An aspartate, set among histidines and leucines, marks the binding site on this target, a TauD/TfdA-like domain-containing protein from Gammaproteobacteria. None of these binders has been made or tested, so structures and outcomes alike are predictions.

Target sequence: MDHSYDGLHAAIRNHGYVSLNARPSMSVSQTMQELALYMGGSVVAGRNRKVLETLKTLRADEAPLSSLSRFSGAGAQPWHVDGSHLPIPPRYLILGCHSINGGGAPPTQLLKVKDAGFSLLASRRETFTVKNGRSSFYSTIANTDRTWIRFDPACMTAHTEEGRTIFEELESHSLQPSLNLEWTAGVILIVDNWTVLHRRGNASGIGHRTLLRISLKDWI

Starting minibinder, 64 residues: MITDEDVLAIGRKNFFDDSEDDELKVYGIIFTREDVARLREYVADMTYEEAEKLLIEFFEGLRF

Predicted complex (target, then binder):
């Protein structure tokens, strides 16, 4: 590894995210693996038991899935933190765009937690049920000791009016993302998953793309 | 050949909804019986391992 990544840690810690391009001499996946090693190599295996995960979209023209096309082509997905079902979410996500077909792809949108507009007091106080397959546990959204959050409406259930209000605030379509990343092949995005929410943006376009993901427990 | 039941089992195992319904819920998105059949068509000629890998990649792609 060389020093071309100098300042990367500070940029991510200060801004919550950084985008960059794959090295001209490497594939996107090779650059992402180099970054993961530079960041200390504390990688987390995903659901398919692989550290380097592939994220795909299916298109109506490749598969005539009218109901899936309707659903997957709808507006933006809910804001979330990856791994909210785990005891501690992974801190860093490295995302890379391997390929694009069809004139563009749904963007990835980021929202810094500090800009989200929900109650930090309630996020530290209100308890949610977090579901992980057949098991569950109770947790608050924010953990002040570690300055991380978990948030995912797909696996978290609010039990109080204040907790439900946090979900409603994040579902508000008036929220402006901190970043709207339009993918192109070779672009890499690094996200501090403890301080930045993300989602798939509006997918009304017809673009098909393959993204890659590496998740890190922390920077070591 | 991959069946509708294989698609349901893959989704439920990996992304989880404990329901006994013929529908599948992944990341808050409901896949009806018809959606499951269409996914099955997409992976029909794959081995189970290939189908599982592709379906995981598809479901994870719903969020980005």
């Amino acid at each position: 590894m060389d020093h071309s990544y100098d300042g990367l840690h500070a940029a991510i810690r200060n801004h919550g995210y950084v985008s960059l391009n794959a090295r001209p001499s490497m594939s996107v996946s090779q650059t992402m693996q180099e970054l993961a090693l530079y960041m200390g190599g504390s990688v987390v295996a995903g659901r398919n038991r692989k550290v380097l995960e592939t994220l795909k979209t299916l298109r109506a023209d490749e598969a005539p899935l009218s109901s899936l096309s309707r659903f997957s082509g709808a507006g933006a997905q809910p804001w979330h933190v990856d791994g909210s079902h785990l005891p501690i979410p992974p801190r860093y996500l490295i995302l890379g765009c391997h390929s694009i077909n069809g004139g563009g792809a749904p963007p990835t949108q980021l929202l810094k937690v500090k800009d989200a507009g929900f109650s930090l007091l309630a996020s530290r106080r209100e308890t949610f049920t977090v579901k992980n397959g057949r098991s569950s546990f109770y947790s608050t959204i924010a953990n002040t000791d570690r300055t991380w959050i978990r948030f995912d409406p797909a696996c978290m259930t609010a039990h109080t009016e204040e907790g439900r209000t946090i979900f409603e605030e994040l579902e508000s379509h008036s929220l402006q993302p901190s970043l709207n990343l339009e993918w192109t092949a070779g672009v890499i995005l690094i996200v501090d998953n403890w301080t930045v929410l993300h989602r798939r943006g509006n997918a009304s376009g017809i673009g098909h793309r393959t993204l890659l993901r590496i998740s890190l427990k922390d920077w070591i | 050949m991959i069946t509708d039941e294989d698609v349901l089992a893959i989704g439920r195992k990996n992304f989880f909804d404990d329901s006994e319904d013929d529908e599948l819920k992944v990341y808050g998105i409901i896949f009806t019986r018809e959606d499951v059949a269409r996914l099955r068509e997409y992976v029909a000629d794959m081995t189970y391992e290939e189908a599982e890998k592709l379906l995981i990649e598809f479901f994870e792609g719903l969020r980005f």

Each candidate makes replacements in the best binder so far, called the reference, and is compared with it. Replacements carry forward only when a candidate becomes the reference.

Problem: What does F16D do in a binder loop?

Solution: It is expected to hurt. Phe16 rests against the target's Gly133, whereas aspartate finds no lasting partner. The ring probably covers the exposed glycine backbone better than a small charged group can.

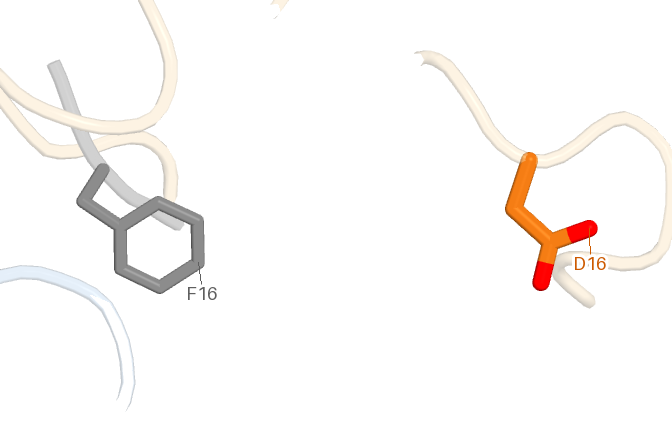
F16D, with the old binder overlaid on the new pose and no target residue near enough to draw; close-ups show old side chains gray, new ones orange and target residues blue. Throughout, dashed lines are the polar contacts of just the one model drawn; some don't hold up in repeat predictions, and the text doesn't count them.

Problem: How do G28M, in a loop, and D35L, in helix 2, fare together?

Solution: The candidate ranks far worse. In the reference, Gly28 grazes target Ala154 and Asp35 lies against target Leu68. The candidate cannot be placed reliably on the target, so contacts cannot apportion the blame.

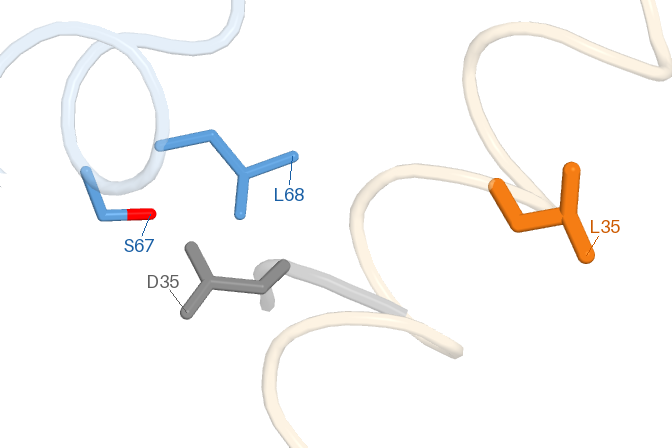
D35L overlaid on the earlier pose, beside target Ser67 and Leu68.

Problem: What follows from F64Q at the binder's C-terminus?

Solution: Computed binding drops sharply, and no dependable pose emerges. Phe64 occupies a pocket formed by target Leu55, Asp82, Leu95, His198 and Arg213. Flexible, polar glutamine is presumably a poor substitute for a ring against those leucines.

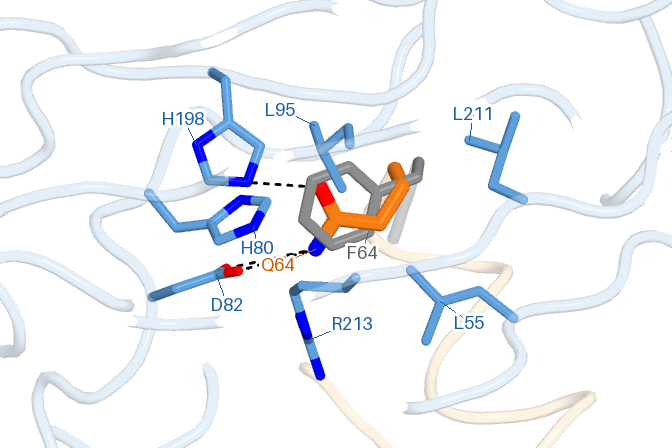
F64Q among target Leu55, Asp82, Leu95, His198 and Arg213.

Problem: How does F15W, in helix 1, compare?

Solution: It comes out behind in the prediction. Phe15 leans on target Arg47, while tryptophan holds no consistent contact, perhaps because it fits less well. Binder Arg63 also trades a backbone hydrogen bond with target Arg200 for one with His80.

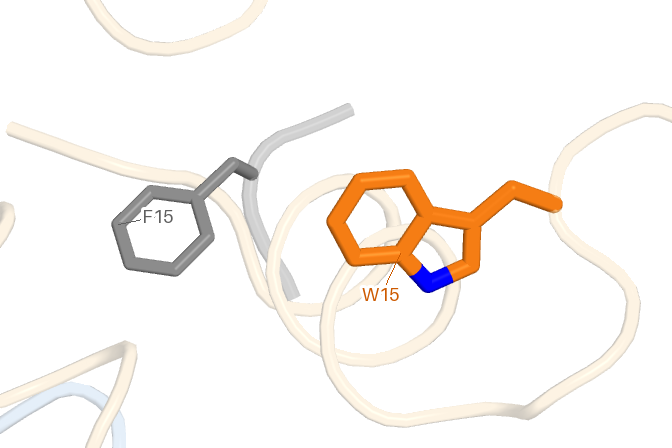
F15W, with the old binder overlaid on the new pose and no target residue within drawing range.

Problem: What happens with Y42D in helix 2?

Solution: This is expected to be a much weaker binder. Tyr42 touches target Leu58 and Glu62 and hydrogen-bonds to the latter. The candidate's placement is uncertain, but aspartate plausibly both gives up that packing and repels the glutamate.

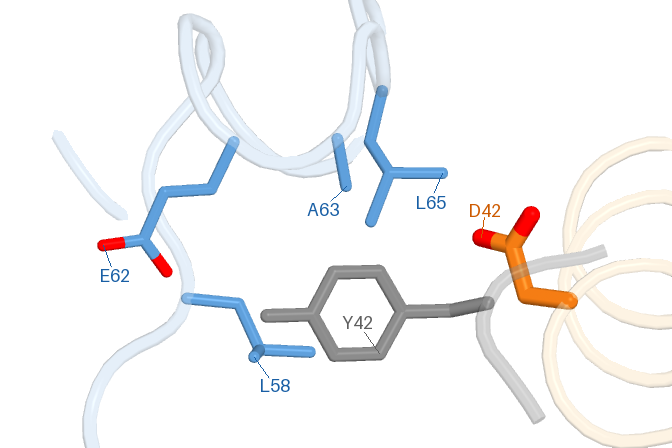
Y42D overlaid on the earlier pose, near target Leu58, Glu62, Ala63 and Leu65.

Problem: Where does L54E, in helix 3, rank?

Solution: It ranks better and becomes the reference. Leu54 only brushes target Lys56, whereas glutamate forms a salt bridge with it. That charge pairing likely explains the gain, even though binder Phe64 loses contact with target Asp82 and Arg213.

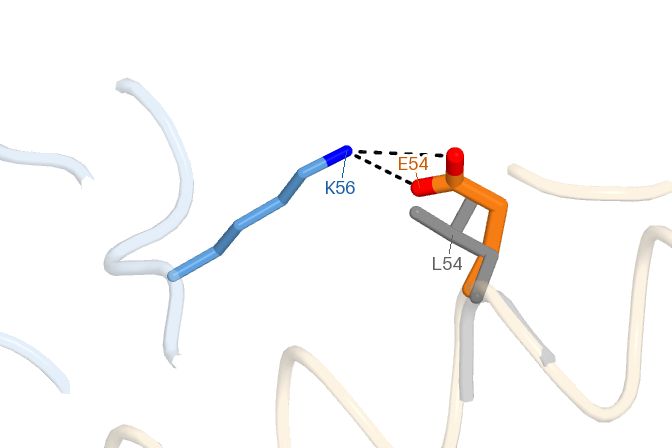
L54E beside target Lys56.

Problem: What does adding a hydroxyl through F64Y do?

Solution: Computed binding goes up, and Tyr64 joins Glu54 in the reference. The ring still meets target Leu55, Leu93, Leu95 and His198, and the residue now hydrogen-bonds to Asp82 and Arg213. The pocket appears to favor a ring that also satisfies its polar groups.

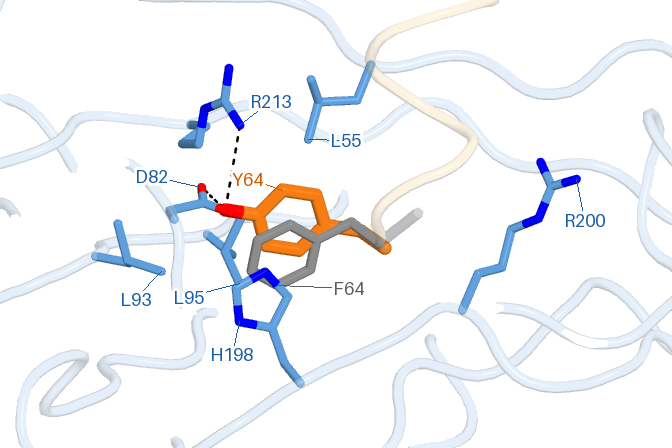
F64Y among target Leu55, Asp82, Leu93, Leu95, His198 and Arg213.

Problem: What comes of pairing F15Q in helix 1 with R38I in helix 2?

Solution: The ranking is about level, so the reference stays. Gln15 lacks phenylalanine's contact with target Arg47, while Ile38 keeps arginine's contact with target Pro64 and adds Ala63. A loss and a gain may cancel, or both may be small.

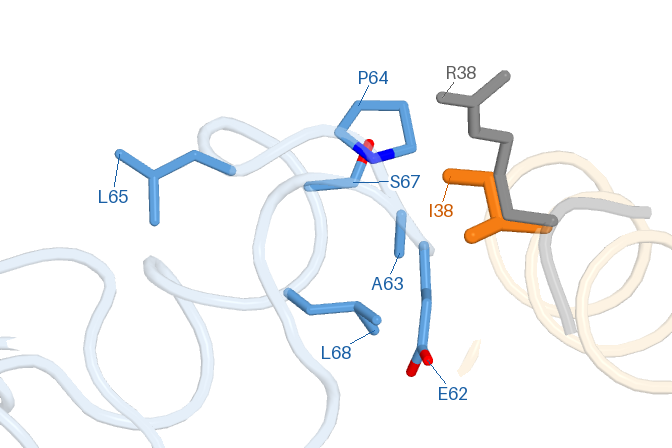
R38I near target Glu62, Ala63, Pro64 and Leu65.

Problem: How does E60Y, in helix 3, fare alongside Y64F?

Solution: Computed binding is roughly unchanged, and neither is kept. Glu60's salt bridges to target Arg47 and Arg213 give way to tyrosine packing against Arg47, Glu53 and Leu55, with hydrogen bonds to Glu53 and the Arg47 backbone. Phe64 forfeits the hydroxyl's bonds. Since phenylalanine alone ranks below tyrosine there, Tyr60 may be compensating.

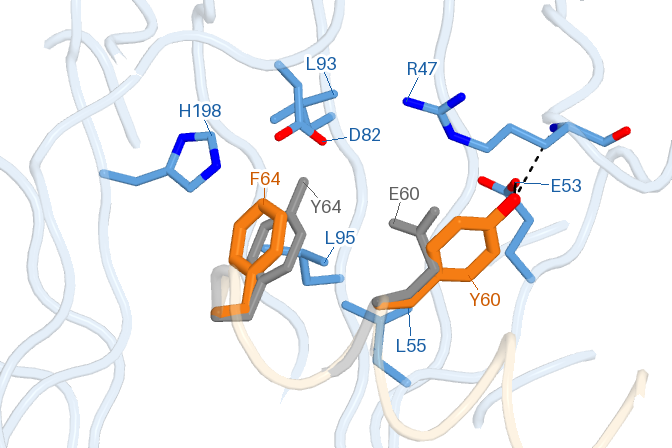
Y64F and E60Y with target Arg47, Glu53, Leu55, Asp82 and His198.

Problem: What does G28M do by itself?

Solution: It ranks worse. Methionine settles against target Pro153 and Ala154, where glycine hardly reaches, so more contact need not mean a better design. The loop may need glycine's flexibility, and binder Gly61 also loses its hydrogen bond to target Arg200.

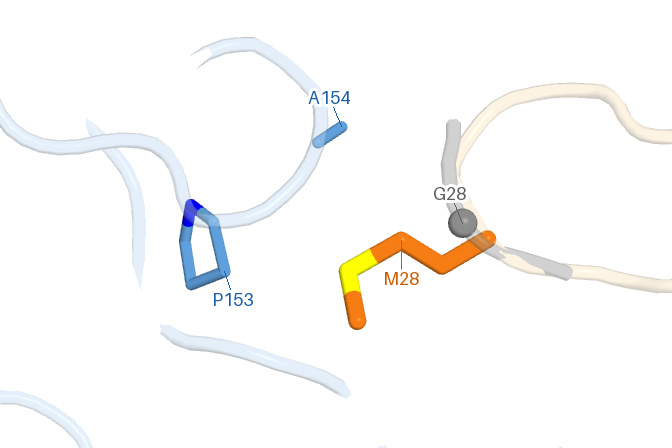
G28M beside target Pro153 and Ala154.

Problem: What is the effect of R63Q at the end of helix 3?

Solution: Computed binding goes down. Like arginine, glutamine touches and hydrogen-bonds to target His80, but it cannot form the salt bridge with target Asp152. A regained backbone bond to target Arg200 apparently does not make up for the missing charge.

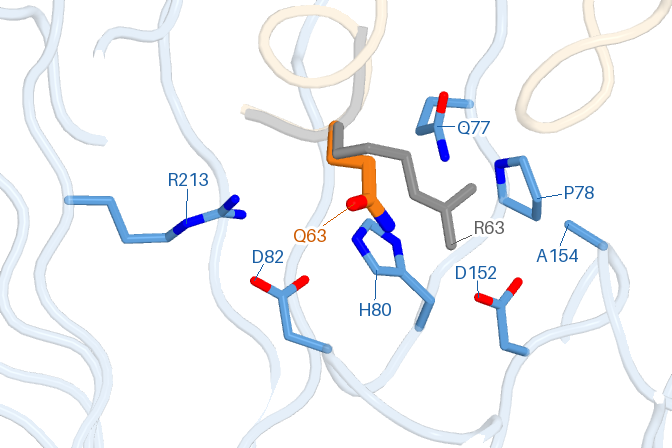
R63Q with target His80, Asp82 and Asp152.

Problem: How does the neighboring replacement L62Y compare?

Solution: It falls behind in the prediction. Leu62 skims target Gln77 and Arg200, while tyrosine presses against Phe71 and Arg200. Binder Asp35 loses its own contact with target Phe71, but the contacts offer no clear explanation.

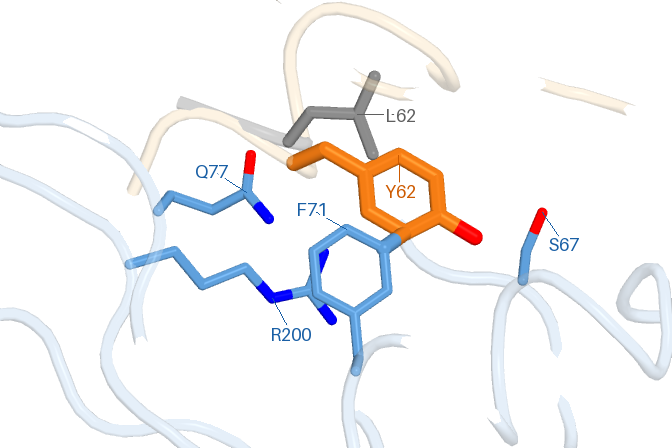
L62Y among target Ser67, Phe71, Gln77 and Arg200.

Problem: What happens when G61Q adds a side chain to helix 3?

Solution: The candidate is expected to be a weaker binder. Glutamine reaches target Leu55 and Lys56, but glycine's backbone hydrogen bond to target Arg200 disappears. Binder Arg38 and Tyr42 also slip off target Pro64 and Leu58, respectively, suggesting that the added bulk shifts the binder.

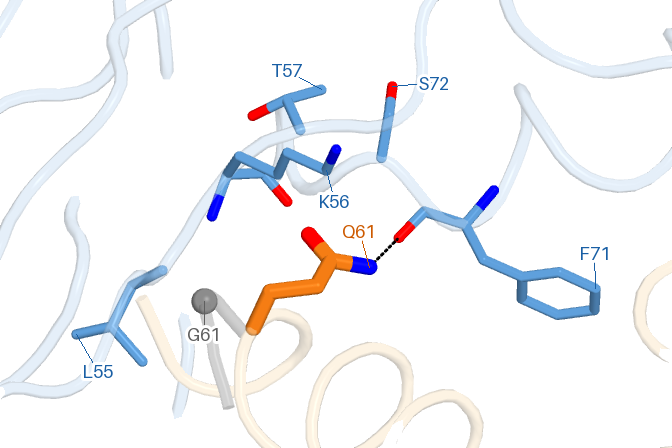
G61Q near target Leu55, Lys56, Thr57 and Phe71.

Problem: What do E60D and Y64W do together?

Solution: They come out ahead in the prediction, and both enter the reference. Asp60 retains the salt bridge to target Arg47, but loses Arg213 and Leu55 and sits near the like-charged Glu53. Trp64 keeps tyrosine's hydrogen bond to target Asp82, trades the one to Arg213 for His198, and adds packing against Thr108 and Val191. A fuller pocket is a plausible cause, though neither replacement is tried alone.

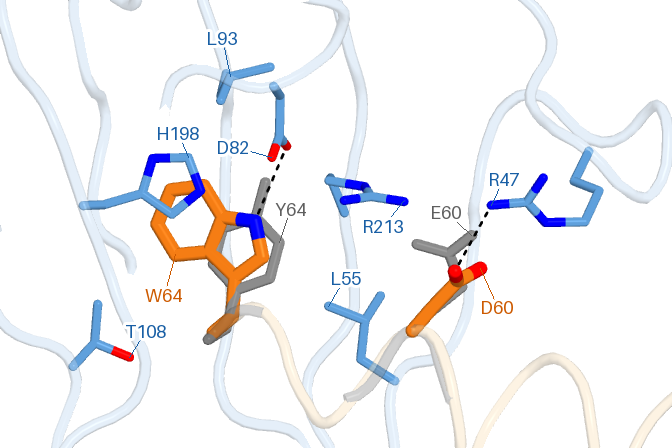
Y64W and E60D with target Arg47, Asp82, Thr108, His198 and Arg213.

Problem: Where do E57H and D60Y, both in helix 3, leave the design?

Solution: It ranks far worse. His57 preserves glutamate's packing against target Thr54 and Lys56 and its backbone bond to Lys56, but not the salt bridge. Tyr60 makes only glancing contacts in place of aspartate's bridge to target Arg47, and binder Asp18 loses its bridge to target Lys131. Losing several charge pairs may explain the drop, but the two replacements cannot be separated.

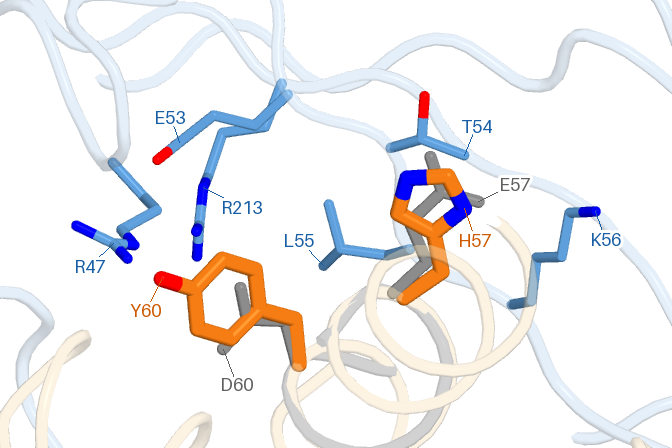
E57H and D60Y with target Arg47, Glu53, Thr54 and Lys56.

The best design in the series carries L54E, E60D and F64W. It ranks far better than the start, and its interface is predicted with confidence.

Final sequence: MITDEDVLAIGRKNFFDDSEDDELKVYGIIFTREDVARLREYVADMTYEEAEKELIEFFDGLRW

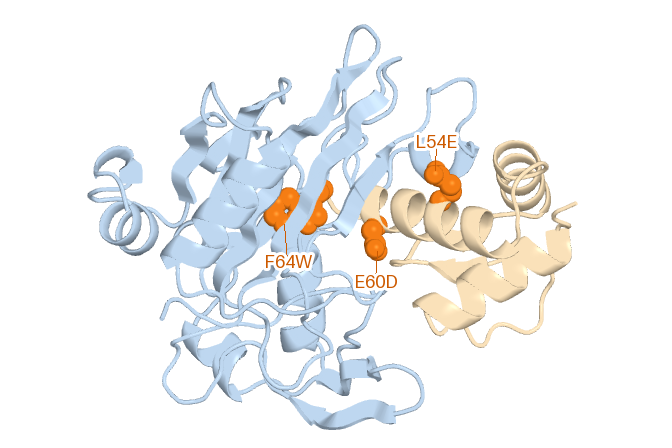
The whole final complex, with the target pale blue, the binder pale orange and side chains that differ from the start as orange spheres.

The predictions favor a large aromatic residue at binder position 64, ideally one that fills the leucine-lined pocket and donates a hydrogen bond to target Asp82. Around it, they favor complementary charges: Arg63 facing target Asp152, and glutamate at 54, and probably 57, facing target Lys56. An acid at binder position 60 pairs with target Arg47, although tyrosine is tolerated there in one combination.

Farther out, the binder does best in the predictions with Phe16 against target Gly133, Tyr42 against target Leu58, and phenylalanine rather than tryptophan at 15. They argue against glutamine at binder position 64, aspartate at 16 or 42, and added bulk at Gly28, Gly61 or Leu62, even when the larger side chain makes new contacts.